Interviewer: The target is a response regulator from Desulfovibrionaceae: MFLGIWLGACQVQHSVLILDDEERICETLEDYLVDMGHHVVSCGDGAAALEALRANNFTLAIVDLRLPGIDGNTFIKQASLLRPELRYIIHTGSLEYASGNVEQELVGGRIMAVLSKPVERMQDFSDILDLIGRAK

The starting antibody Fv is: VH: DVQLQQSGAELVRPGASVKLSCKASGYILILLHMHWVKQTPVHGLEWIGAILVQTGLAAYSQKFKGKATKTADKSSSTAYMELRSLTSEDSAVYYCTILFPVLSGFAYWGQGTLVTVSS VL: DIVMTQSPKSMSMSVGERVTLSCKASENIFNFLSWYQQKPEQSPKLLIYGASSRYTGVPDRFTGSGSATDFTLTLSSVQAEDLADYYCGQTYSTPLTFGAGTKLELK

Backbone model:
């Protein structure tokens, strides 16, 4: 048992939304998560990501905070109205932006983690997905 | 087993500062979202704010901005909260607690630290 | 700020009675509602998360229900060890907020 939740050997397939305007970040994350057996949709802007949410169900969104147009925090606020059960990982290269602009929203009950770019362990993403899968 | 160990009771004078600590054990660092809650008979449970121990990012309820400062030492999984410019209104029990995001609930609580401000 | 309103403020009960506690949110919080029990000289203890899910080790006489803005905690048969203060709290939006509590006393 781990964190009061039993973790079995069997992995659950999730649908994951990636919101990041850096194409290489999206490709790297998508390649990893698809190799782990997940369904992935990548979007380069918040408007496209909101349309993806209307069209599909996701269990997790990996969101960069600093984006042109709709920023990550604004996306999370709007996405949460559409999909109240959606959980988030904040994946950002700008902790200074987070601390100065959106910091209260980063500690809400829907945020699984805040990870700084670059992430040392890609397994952190799959470990969090496994926790979501086992908790349901 | 997850445990939150808080620092001991504080008796302090008005105008002073106090630094409270909360050490987590048995919990994964990247999920360690340490929250602080103030409890008084008059106001009940009040959320002060939180710190993400891995990154040091901190958030504060507007009511407690300027009163409370949160820091963390990720190597020891310890969160700190400094309360400054103390008045009698700051006398309370202060809890640290972990918001477990999978549950969206406060599943783990420290034992509480009593702060008494007296002239 | 989302205001959490609990009722009643207190109630006296006999062992075995059915108890219903109310918690109302000023805005839609979906199912981001938790219930806590606090006994004298103790920290709060999580009972219910997600409006209706019992936390590990919580007896099945505790039932959470409701969604959106109106939530209920029901004890089907009160036991002596259930005498405590009960709080609801929302984790949907910051600042995270709690109700003022309901004190459950034995007659």
């Amino acid at each position: 048992m781990f964190l009061g939740i039993w973790l079995g050997a069997c992995q659950v397939q999730h649908s994951v939304l990636i919101l990041d305007d850096e194409e290489r970040i999206c490709e790297t994350l998508e390649d990893y998560l698809v190799d782990m057996g997940h369904h992935v949709v990548s979007c380069g802007d918040g408007a496209a990501a909101l349309e993806a949410l209307r069209a599909n169900n996701f269990t997790l969104a990996i969101v960069d905070l600093r984006l042109p147009g709709i920023d990550g925090n604004t996306f999370i606020k709007q996405a949460s109205l559409l999909r109240p059960e959606l959980r988030y990982i904040i994946h950002t290269g700008s902790l200074e932006y987070a601390s100065g602009n959106v910091e209260q929203e980063l500690v809400g009950g829907r945020i699984m983690a805040v990870l700084s770019k670059p992430v040392e362990r890609m397994q952190d993403f799959s470990d969090i997905l496994d926790l979501i899968g086992r908790a349901k | 087993d997850v445990q939150l160990q808080q620092s001991g009771a504080e008796l302090v004078r008005p105008g002073a500062s106090v630094k409270l600590s909360c050490k987590a054990s048995g919990y994964i660092l990247i999920l360690l979202h340490m929250h602080w809650v103030k409890q008084t008979p008059v106001h009940g449970l009040e959320w002060i704010g939180a710190i993400l121990v891995q990154t040091g990012l901190a958030a504060y309820s507007q009511k407690f901005k300027g009163k409370a400062t949160k820091t963390a030492d990720k190597s020891s999984s310890t969160a700190y909260m400094e309360l400054r410019s103390l008045t009698s209104e700051d006398s309370a029990v202060y809890y640290c607690t972990i918001l477990f995001p999978v549950l969206s609930g406060f599943a783990y609580w420290g034992q509480g630290t009593l702060v008494t401000v007296s002239s | 700020d989302i205001v959490m309103t609990q009722s009643p403020k207190s109630m006296s009960m006999s062992v075995g009675e059915r108890v219903t506690l109310s918690c109302k949110a000023s805005e839609n919080i979906f199912n981001f509602l938790s219930w806590y029990q606090q006994k004298p000289e103790q920290s709060p203890k999580l009972l219910i998360y997600g409006a209706s899910s019992r936390y590990t080790g919580v007896p099945d006489r505790f039932t959470g229900s409701g969604s959106a803005t109106d939530f209920t905690l029901t004890l089907s048969s009160v036991q002596a060890e259930d005498l405590a203060d009960y709080y609801c709290g929302q984790t949907y939006s910051t600042p995270l907020t709690f109700g003022a509590g309901t004190k459950l006393e034995l007659k």

Designer: Every structure and binding outcome here is predicted, not measured.

Interviewer: Numbering sequentially along the heavy (H:) and light (L:) chains, the first trial makes H:A59I, L:Y92H and L:T94D. What happens?

Designer: Predicted affinity falls sharply. H:Ile59 trades alanine's contacts with target Glu103, Gln104 and Val107 for Leu106, while L:Asp94 hydrogen-bonds to the target backbone. L:His92 keeps the backbone bond to target Arg110, but the binder shifts and H:Trp47 loses target Val107. The starting design stays.

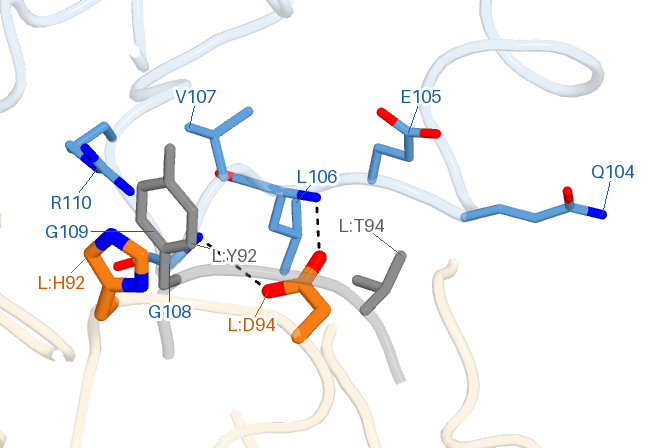
L:T94D and L:Y92H, old side chains gray and new ones orange, with target Gln104 through Arg110 in blue. These views use one predicted model apiece and draw its polar contacts as dashes; a bond that most other predictions lack is treated as absent in the text.

Interviewer: What about H:I28P with H:S104P?

Designer: The pair is computed to be favorable and gives the best design so far. H:Pro28 gives up target Leu3, and H:Pro104 rests against target Gly109, replacing serine's hydrogen bonds to that residue and Arg87. These contacts don't explain the gain, though proline may stiffen the loops helpfully.

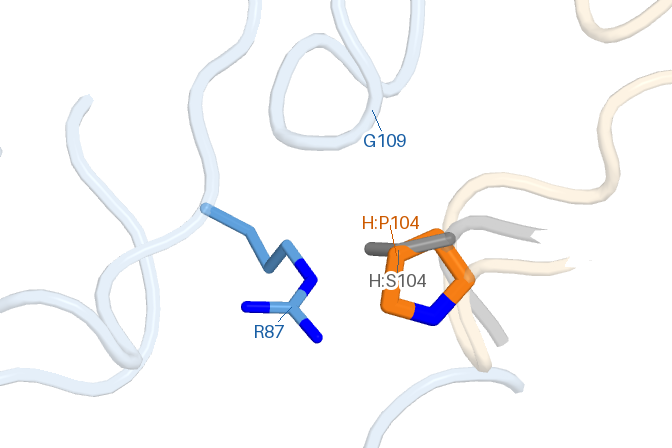
H:S104P beside target Arg87 and Gly109.

Interviewer: Adding H:H33F, H:H35V and L:T91E?

Designer: That is computed to be strongly unfavorable. H:His33 lies against target Met112 and hydrogen-bonds to its backbone. Phenylalanine's ring cannot form that bond and meets target Leu106 instead. H:Val35 has no steady contact, and L:Glu91 brings a charge with little to engage. Any of these could contribute.

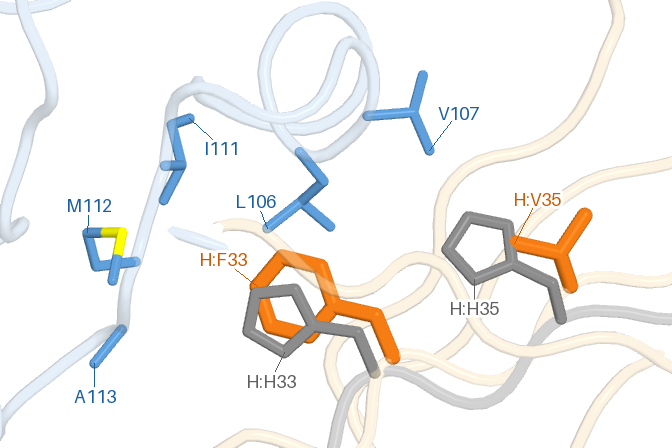
H:H33F and H:H35V with target Leu106, Val107 and Met112.

Interviewer: How do H:L52Y, H:A59L and L:T94H fare?

Designer: Predicted affinity is about level, so they aren't kept. H:Tyr52 swaps target Leu106 and Val107 for Ile111, H:Leu59 disengages, and L:His94 exchanges a hydrogen bond to target Gln104 for contact with Gly108. A new backbone bond between L:Tyr92 and that glycine may offset the losses.

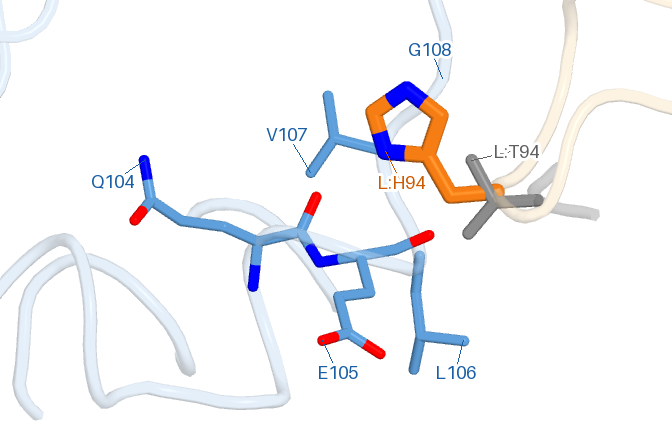
L:T94H alongside target Gln104 through Gly108.

Interviewer: And H:T55I, H:V102I and L:T94Y?

Designer: Predicted affinity falls. H:Ile55 adds target Val114 and H:Ile102 adds target Met112, but L:Tyr94 loses threonine's hydrogen bond to target Gln104. H:Trp47, H:Ala50 and H:Ala59 also leave target Val107. The extra hydrophobic contact apparently doesn't compensate.

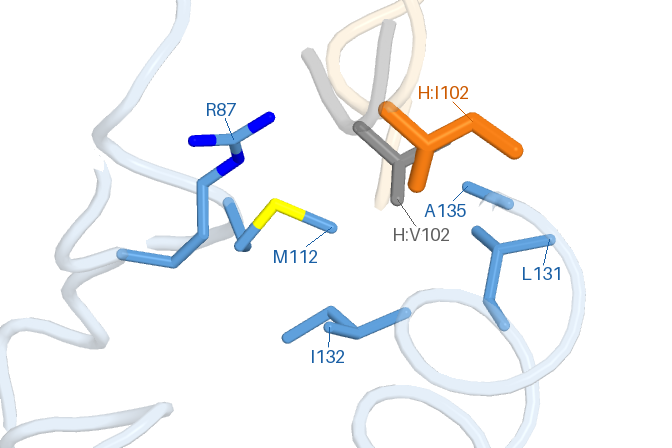
H:V102I among target Met112, Leu131, Ile132 and Ala135.

Interviewer: What comes of L:F30Y, L:F32L and L:T91P?

Designer: They are computed to be unfavorable. L:Phe32 lies against target Pro84 and Arg110, whereas leucine only grazes the arginine, suggesting that a broad ring spans them better. L:Tyr30 retains target Pro84, and L:Pro91, like threonine, makes little contact.

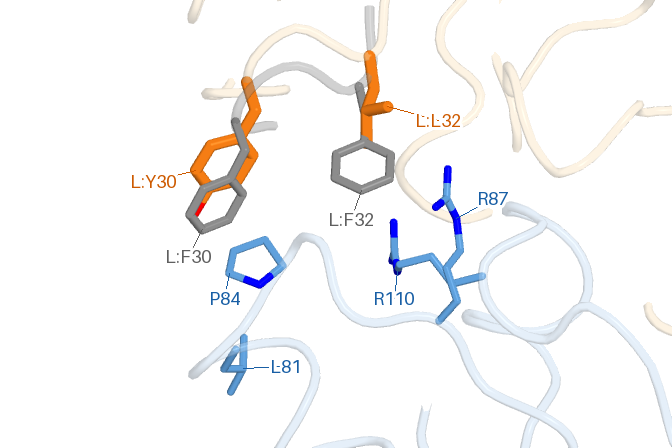
L:F32L and L:F30Y near target Leu81, Pro84 and Arg110.

Interviewer: Suppose the changes are H:I30M, H:H33Y and H:L99W?

Designer: Predicted affinity falls steeply. H:Met30 exchanges target Leu115 for Ile128, H:Tyr33 extends hydrogen bonding along the target backbone from Ile111 to Ala113, and H:Trp99 meets target Gly109, which H:Pro104 loses. The contacts alone don't explain such a drop; the larger rings may crowd this loop.

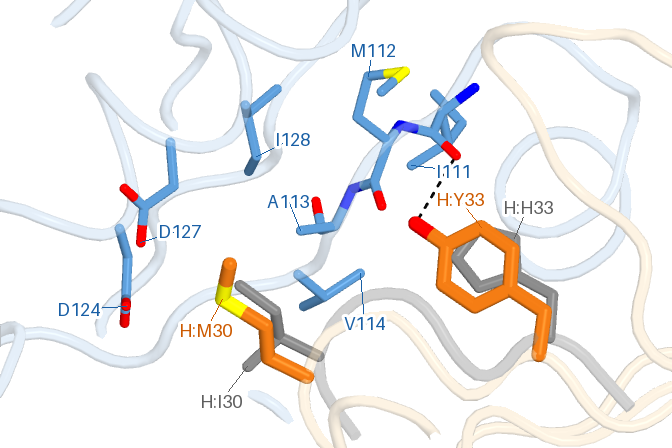
H:H33Y and H:I30M with target Ile111 through Val114, Asp124 and Ile128.

Interviewer: What do H:A59P, H:F100S and L:T91S do?

Designer: This trial is computed to be unfavorable. H:Pro59 moves from target Gln104 and Val107 to Glu103 and Leu106, and L:Ser91 stays marginal. Small, polar H:Ser100 gives up phenylalanine's hydrophobic contact with target Leu131, which may be part of the cost.

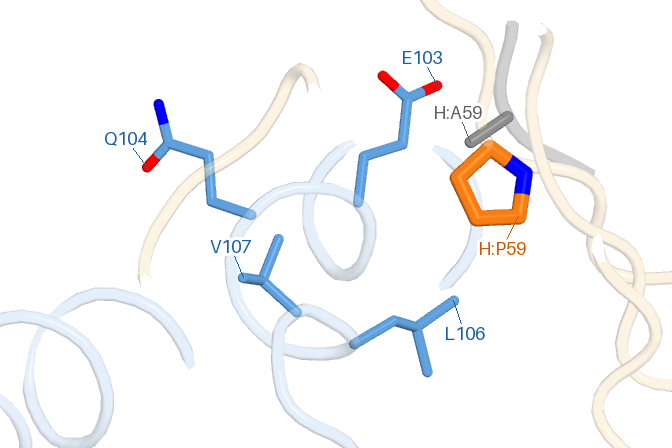
H:A59P beside target Glu103, Gln104, Leu106 and Val107.

Interviewer: How about H:L52I, H:P101T and L:F30R?

Designer: Predicted affinity falls. H:Ile52 loses target Val107, while H:Thr101 keeps target Arg87 and Met112, and L:Arg30 keeps target Pro84. Nearby, H:His33, H:Phe100 and H:Pro104 lose packing, so removing the proline might loosen the loop.

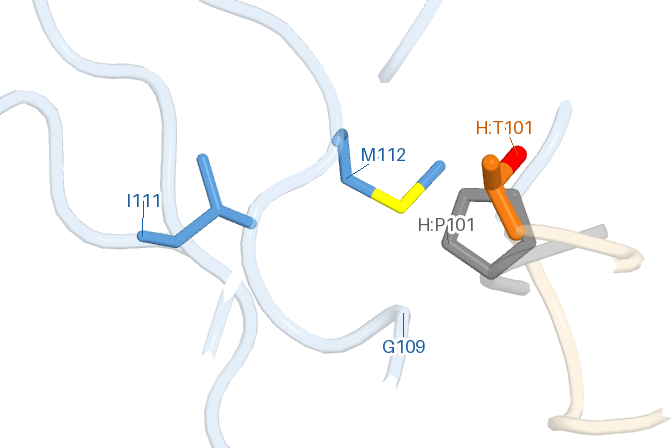
H:P101T with target Gly109, Ile111 and Met112.

Interviewer: And L:F30R alongside H:H33A and H:L99M?

Designer: That combination is computed to be highly unfavorable. L:Arg30 still meets target Pro84, and H:Met99 settles against target Gly108, but H:Ala33 loses both the hydrogen bond and the packing at target Met112. Every replacement of this histidine accompanies a large drop, although none is tested alone.

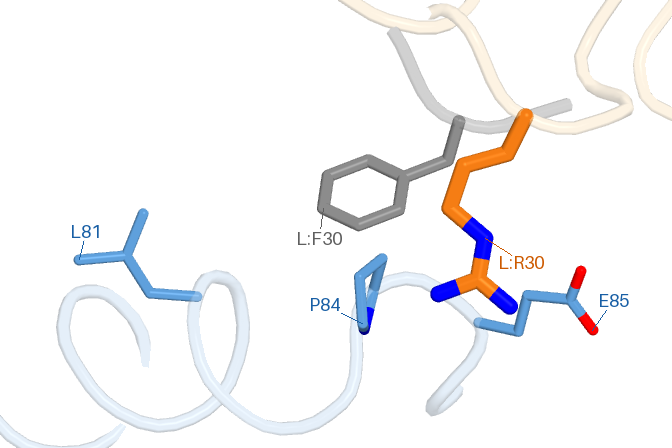
L:F30R near target Leu81, Pro84 and Glu85.

Interviewer: What follows from H:I30V, H:L57F and H:P104M?

Designer: Predicted affinity falls. The shorter H:Val30 loses target Asp124, and H:Phe57 leaves target Ala98, Ser99 and Val114 for Glu103 and Leu106. H:Met104 touches more of the target than proline does, but its flexibility may carry a cost. The best design so far still carries only H:I28P and H:S104P.

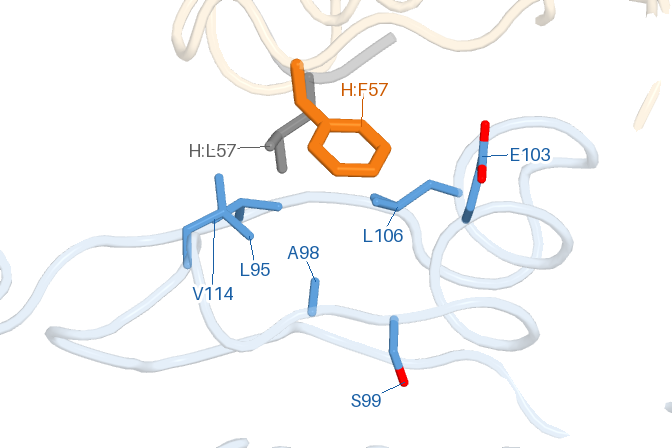
H:L57F among target Ala98, Glu103, Leu106 and Val114.

Interviewer: Where do H:Q54S, L:F30Y and L:S93G lead?

Designer: Predicted affinity rises, and all three carry forward. Their own contacts explain little: H:Ser54 now brushes target Val114, L:Tyr30 keeps target Pro84, and L:Gly93, like serine, has no stable partner. The benefit may be indirect, since H:Leu31 gains target Met112, H:His35 gains target Val107, and H:His33 bonds to the backbone of target Leu106, although H:Ala50 and H:Leu57 lose contacts.

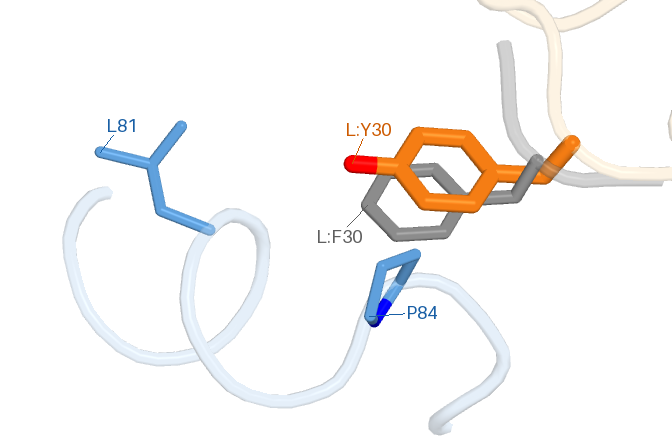
L:F30Y beside target Leu81 and Pro84.

Interviewer: On that design, what about H:I30T, H:A59S and L:F32I?

Designer: They are computed to be unfavorable. The smaller, polar H:Thr30 loses isoleucine's fit against target Leu115 and Asp124, while H:Ser59 keeps target Glu103. L:Ile32 loses target Pro84 and scarcely reaches Arg110, and neighboring L:Asn31 loses its hydrogen bond to target Glu85. Again, the ring seems useful.

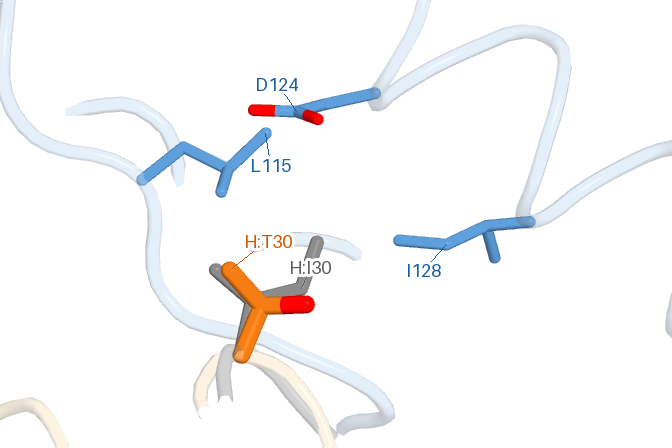
H:I30T with target Leu115, Asp124 and Ile128.

Interviewer: And H:Y27V with L:F32L?

Designer: Predicted affinity falls sharply. H:Val27 loses tyrosine's contact with target Leu3, and L:Leu32 again fails to span target Pro84 and Arg110. H:Leu31 also comes away from target Met112 and Ile128. Replacing both rings with smaller side chains plausibly weakens two separate patches.

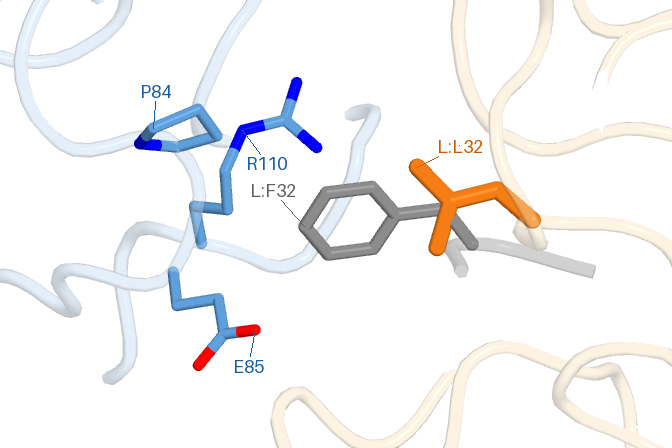
L:F32L near target Pro84, Glu85 and Arg110.

Interviewer: What happens with H:T55V, H:G105A and L:T94S?

Designer: Predicted affinity rises, and the changes are kept. Where threonine only skims the surface, L:Ser94 hydrogen-bonds to target Glu103 and sits against Gln104. H:Val55 retains target Leu95 and Val114, with a methyl replacing the hydroxyl, which may suit these nonpolar partners. H:Ala105, like glycine, makes no lasting contact. The credit can't be assigned to any one change.

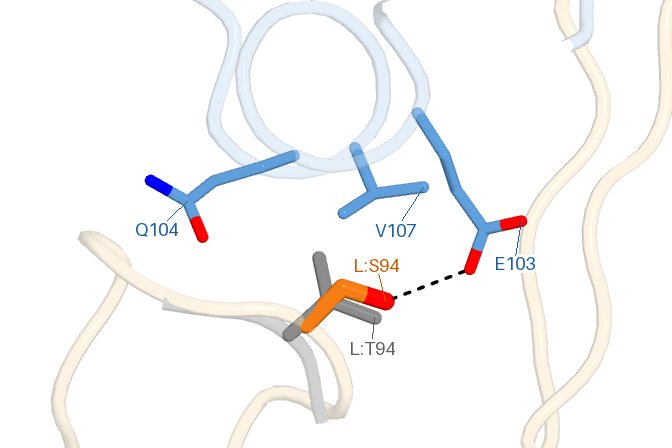
L:T94S with target Glu103, Gln104 and Val107.

Interviewer: Which design is best overall?

Designer: The one carrying H:I28P, H:Q54S, H:T55V, H:S104P, H:G105A, L:F30Y, L:S93G and L:T94S. Its predicted affinity is far above the start's, and its interface is modelled with confidence: VH: DVQLQQSGAELVRPGASVKLSCKASGYPLILLHMHWVKQTPVHGLEWIGAILVSVGLAAYSQKFKGKATKTADKSSSTAYMELRSLTSEDSAVYYCTILFPVLPAFAYWGQGTLVTVSS VL: DIVMTQSPKSMSMSVGERVTLSCKASENIYNFLSWYQQKPEQSPKLLIYGASSRYTGVPDRFTGSGSATDFTLTLSSVQAEDLADYYCGQTYGSPLTFGAGTKLELK

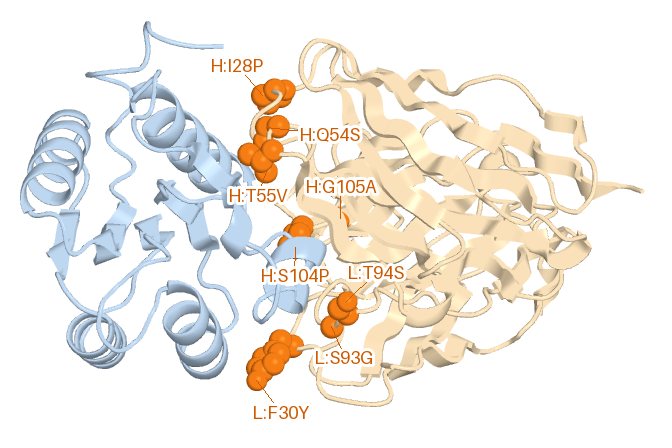
The whole final complex, target pale blue and binder pale orange, with side chains that differ from the start as orange spheres.

Interviewer: What does this target want from a binder?

Designer: Because the changes come in groups, each preference is an inference. The predictions most consistently favor H:His33, a compact hydrogen-bonding ring at target Met112, and aromatic L:Phe32 across target Pro84 and Arg110. They favor moderate-sized nonpolar side chains elsewhere: H:Ile30 and H:Leu31 at target Leu115 and Ile128, H:Leu52, H:Val55 and H:Leu57 around target Val114, Leu95 and Ala98, and H:Val102 at target Leu131. H:Pro101 and H:Pro104 appear to suit their loop, while small, polar L:Ser94 pairs with target Glu103.

They argue against replacing H:His33, trading L:Phe32 for an aliphatic residue, or adding bulk merely to touch more of the target.